The target was DNA primase from Pseudomonadota, possibly a single domain of it.

Target sequence: MPVDNSKLARWQSLDAAMVLKALADYAKEDQSYVPRLDTRSSRWHASAAGNDFEILCTGPKFWDDRANCGGGGALDLAMHLFGISFKKAARLLAERNL

Starting binder: GEDEEDEQAVVNYMKEKFEWAQEEIEEIRKRAKKKKSSRAEAESKIAAIKASIAREVRKAMKDNKKLRKWYRSDEGKKLRKFIQ

All structures and outcomes described here are unverified predictions from a structural model, not measurements.

The first mutant was I49V, in the binder's second helix, where Ile49 lay against the target's Trp63. If tested, it was expected to come out ahead of the starting sequence. Val49 kept the contact, and binder Ser44 gained a hydrogen bond to target Asn68, perhaps because the smaller side chain let the helix settle differently. This mutant became the parent sequence.

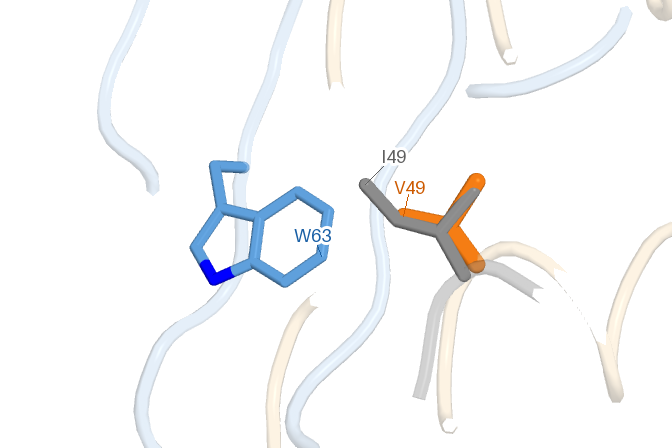
I49V beside target Trp63, with the old side chain in gray, the new one in orange and target residues in blue. Here and below, any dashes link polar atoms that lie close in one sampled model; the text goes by what most predictions agree on, which may be fewer bonds.

W20N replaced a first-helix tryptophan that rested on the target's Lys61, Trp63 and Gly70 through Gly72. Introducing it sharply lowered the predicted affinity, and no reliable binding arrangement emerged. Glycines leave backbone exposed for a broad, flat ring to cover, which a small amide probably could not do.

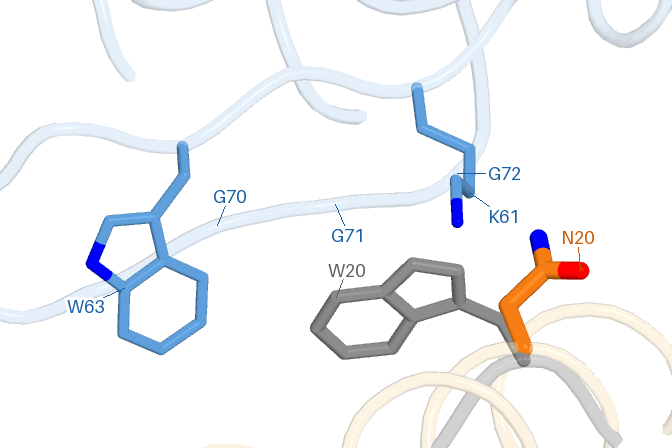
W20N overlaid on the parent's pose, with target Lys61, Trp63 and Gly70 through Gly72.

One turn along, E24Q replaced a glutamate that formed a salt bridge with target Lys61. Once it was introduced, the modelled interaction weakened greatly. Gln24 lay against target Trp63 while binder Glu23 took over the bridge, apparently a poor substitute for a charge at position 24.

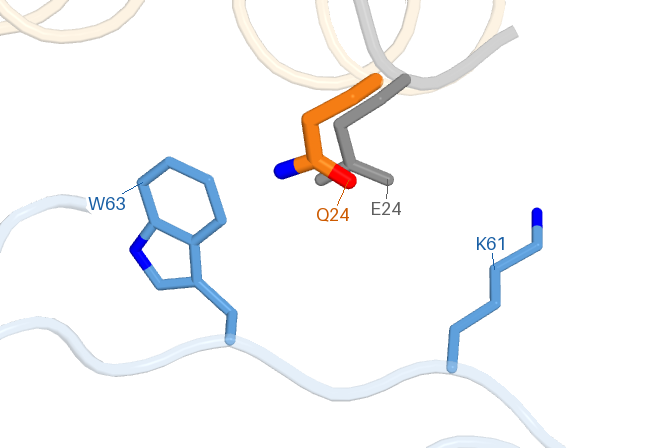
E24Q with target Lys61 and Trp63.

W20H+K36D changed the same tryptophan and a binder loop lysine, which touched target Leu37 and made a backbone hydrogen bond to target Arg36. The mutant was predicted to fall far behind the parent sequence and could not be docked convincingly. Histidine's smaller ring may have covered too little surface, though the loop replacement could also have contributed.

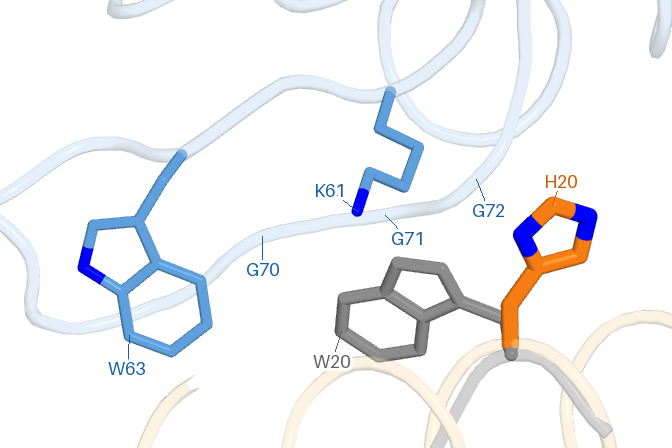
W20H overlaid on the parent's pose, with target Lys61, Trp63 and Gly70 through Gly72.

K17I replaced the first-helix lysine that paired with target Asp76. It cut the predicted affinity steeply. Ile17 only grazed the aspartate, probably leaving that charge beside a nonpolar group with no compensating partner.

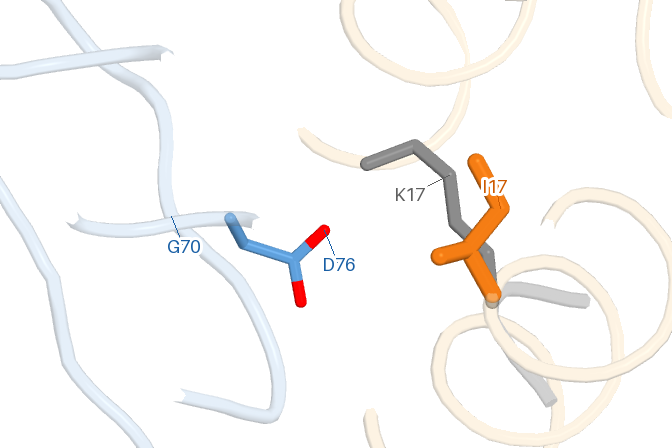
K17I with target Gly70 and Asp76.

K36E+K45E reversed the charges of the loop lysine by target Arg36 and Leu37 and of second-helix Lys45, which lay on target Trp63 and bridged to target Asp65. With both in place, the computed interaction became far weaker, and the binder's placement was uncertain. Repulsion between Glu45 and Asp65 was a plausible cause, but neither replacement was tried alone.

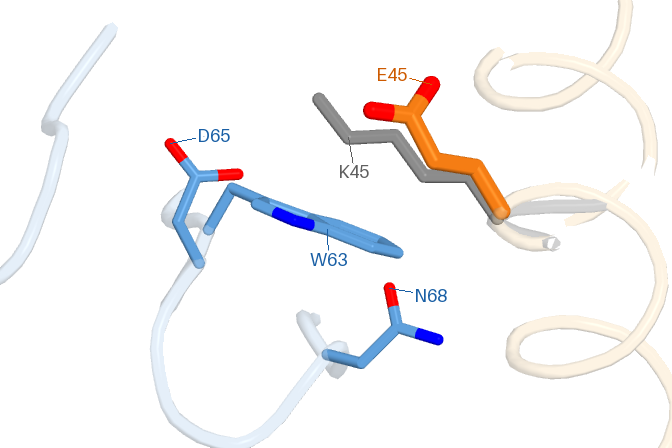
K45E overlaid on the parent's pose, with target Trp63, Asp65 and Asn68.

E2Y+E24D altered Glu2, which touched target Pro2 from the start of the first helix, and Glu24, the partner of target Lys61. In a test, this mutant would be expected to trail the parent sequence badly. No dependable complex was modelled. Aspartate kept the charge but may have lacked the reach, although Tyr2 could equally have been responsible.

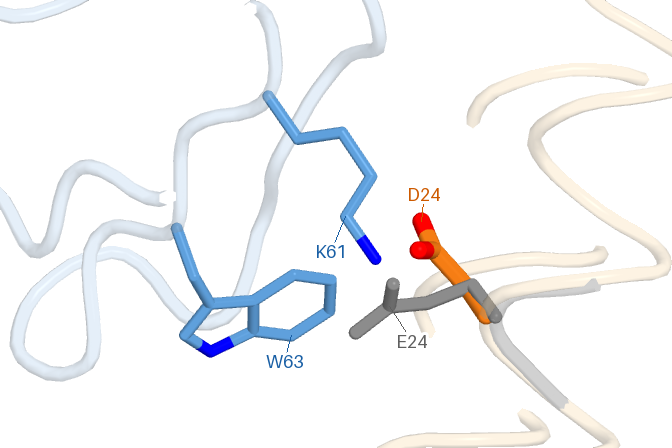
E24D overlaid on the parent's pose, with target Lys61 and Trp63.

A9S+A48V replaced an alanine in each helix, Ala9 against target Val3 and Ala48 against target Asn68. Introducing the pair greatly reduced the predicted affinity. Ser9 hydrogen-bonded to the Val3 backbone and touched target Phe86, and Val48 stayed on Asn68. Binder Asp6 traded its bond to Val3 for a salt bridge with target Lys87, while the Ser44 hydrogen bond and Glu2 contact disappeared. A hydroxyl among nonpolar residues or crowding near Asn68 could have been the cost.

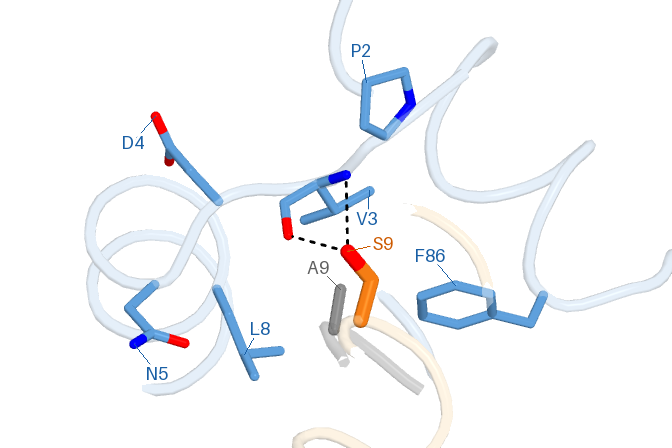
A9S with target Pro2 through Asn5, Leu8 and Phe86.

A9L+E16H changed two first-helix residues, Ala9 on target Val3 and Glu16 on target Gln12. Once they were introduced, the modelled interaction strengthened. Leu9 reached the target's Val3, Asp4, Leu8 and Phe86, and His16 added a hydrogen bond to Gln12, although binder Glu2 and Asp6 lost their contacts. Fuller hydrophobic packing and the new bond may both have helped. This mutant became the parent sequence.

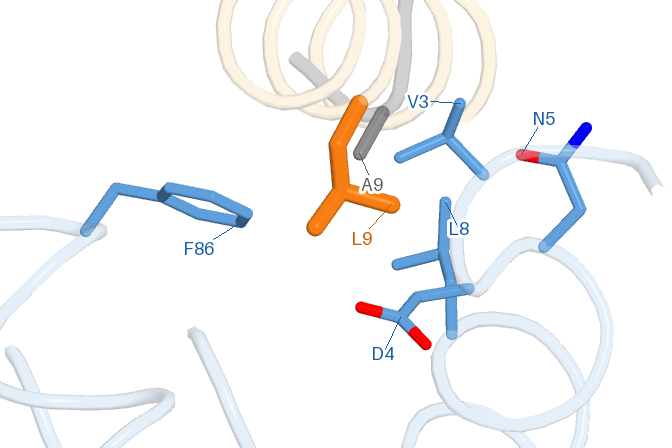
A9L with target Val3, Asp4, Asn5, Leu8 and Phe86.

Y13H replaced a first-helix tyrosine that nestled among the target's Leu8, Leu75, Asp76 and Phe86 and hydrogen-bonded to Asp76. It was predicted to come out behind the parent sequence. His13 kept that bond and the Phe86 contact but lost both leucines, suggesting that the larger ring's packing mattered. The binder's His16 and Ser44 also lost their hydrogen bonds, and its Glu56 came near the like-charged Asp76.

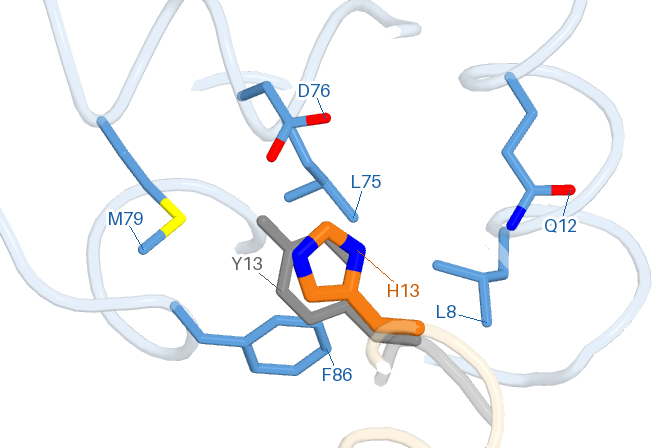
Y13H with target Leu8, Gln12, Leu75, Asp76, Met79 and Phe86.

L9H+H16K replaced the leucine on target Val3, Asp4, Leu8 and Phe86 and the histidine bonded to target Gln12. These replacements lowered the predicted affinity substantially. His9 bonded to the Val3 backbone but left Leu8 and Phe86, and Lys16 hardly reached Gln12. Binder Tyr13 shifted from Leu8 toward target Met79, and the Ser44 bond was lost. As with serine, a polar residue at position 9 seemed a poor fit, though Lys16 may have shared the blame.

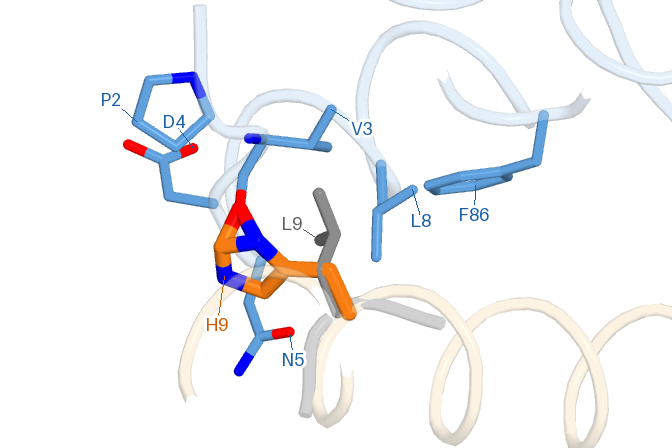
L9H with target Pro2 through Asn5, Leu8 and Phe86.

N12G removed a first-helix side chain that hydrogen-bonded to target Asn5. With it introduced, the modelled interaction persisted essentially unaltered. Gly12 merely brushed target Leu8, so the lost bond was probably worth little. The parent sequence was retained.

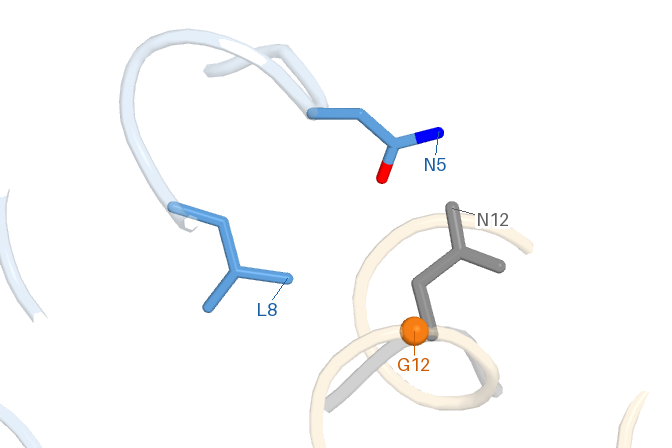
N12G with target Asn5 and Leu8.

E56Q neutralized a second-helix glutamate in marginal contact with target Met79. If tested, it was expected to finish about level with the parent sequence. Gln56 remained just as peripheral, and although binder Tyr13 now touched Met79, the charge seemed to matter little. The replacement was not kept.

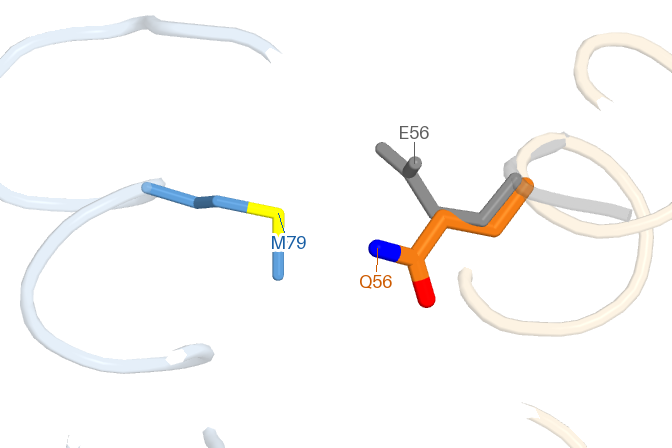
E56Q with target Met79.

A48V, on its own this time, enlarged the second-helix alanine facing target Asn68. Introducing it lowered the predicted affinity. Val48 added contact with target Trp63, and binder Asp6 paired with target Lys87, but the binder lost Ser44's bond to Asn68 and Lys45's bridge to target Asp65. The branched side chain probably nudged the helix away from these partners.

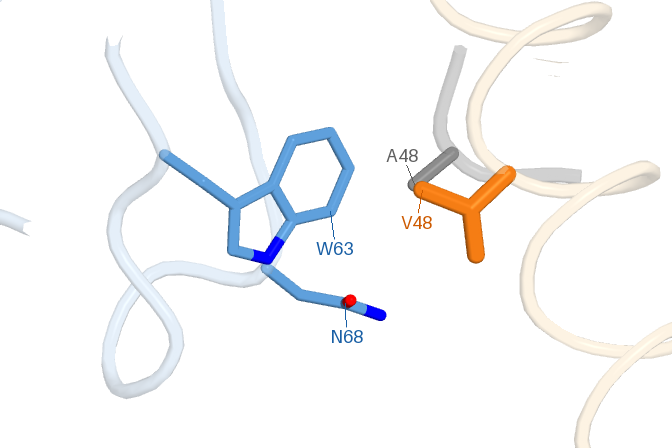
A48V with target Trp63 and Asn68.

D6N+K45I changed first-helix Asp6, which had no consistent target contact, and Lys45, on target Trp63 and Asp65. Once both were introduced, the computed interaction weakened severely. Asn6 skimmed target Lys87, while Ile45 kept Trp63 but could not pair with Asp65. Binder Lys17 and Arg31 gained hydrogen bonds to the target backbone, but Ser44 lost its bond and Lys36 left target Leu37. The missing salt bridge was the likeliest cause, consistent with the earlier mutant containing K45E, though it was never isolated.

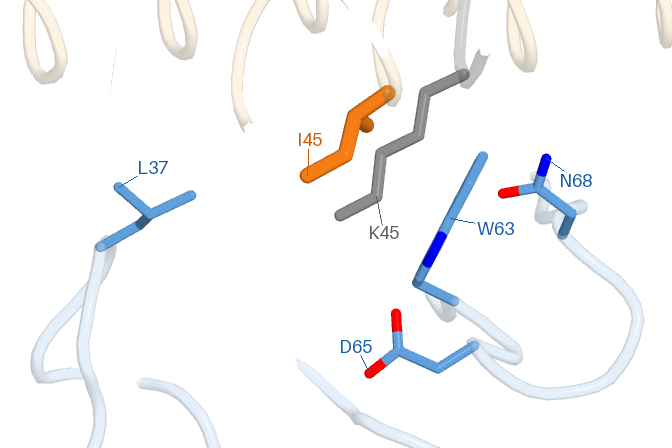
K45I with target Leu37, Trp63, Asp65 and Asn68.

E5Y replaced a glutamate early in the first helix that made no lasting target contact. The mutant was predicted to come out roughly even with the parent sequence and was not carried forward. Tyr5 lay along the target's Pro2, Val3 and Asp4 and bonded to the backbone of the latter two. These contacts did not explain the lack of gain, unless the target's chain end was too mobile to reward them.

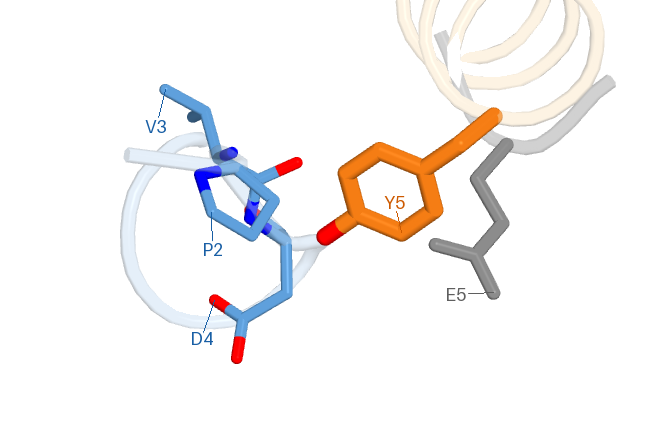
E5Y with target Pro2, Val3 and Asp4.

The best design overall carried I49V+A9L+E16H. Its interface was modelled with confidence, and it was predicted to bind far better than the starting binder.

Final binder: GEDEEDEQLVVNYMKHKFEWAQEEIEEIRKRAKKKKSSRAEAESKIAAVKASIAREVRKAMKDNKKLRKWYRSDEGKKLRKFIQ

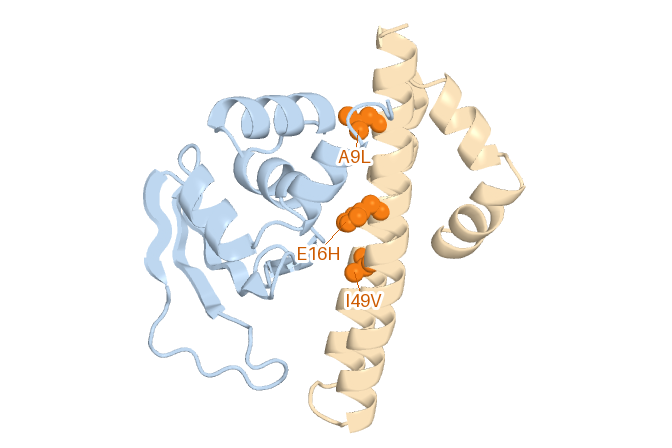
The final complex, with the target in pale blue, the binder in pale orange and side chains that differ from the start as orange spheres.

Taken together, the predictions favored large aromatics on the binder's first helix: Trp20 over the target's Trp63 and glycine stretch, and Tyr13 between the target's leucines and Asp76. They also favored leucine at position 9, against the target's Val3, Leu8 and Phe86, together with histidine at 16 for target Gln12, a gain seen only as a pair. Complementary charges appeared important, with binder Lys17 facing target Asp76, Glu24 facing Lys61 and, less certainly, Lys45 facing Asp65. On the second helix, compact Ala48 and Val49 were preferred, accompanied by Ser44's bond to target Asn68.

The predictions argued against shrinking the aromatics, removing or reversing those charges, adding bulk at 48 and, more tentatively, placing polar residues at 9 or acidic ones at 36. Binder positions 5, 12 and 56 tolerated the replacements tried, and extra contacts at the edge of the interface were not enough to improve predicted binding.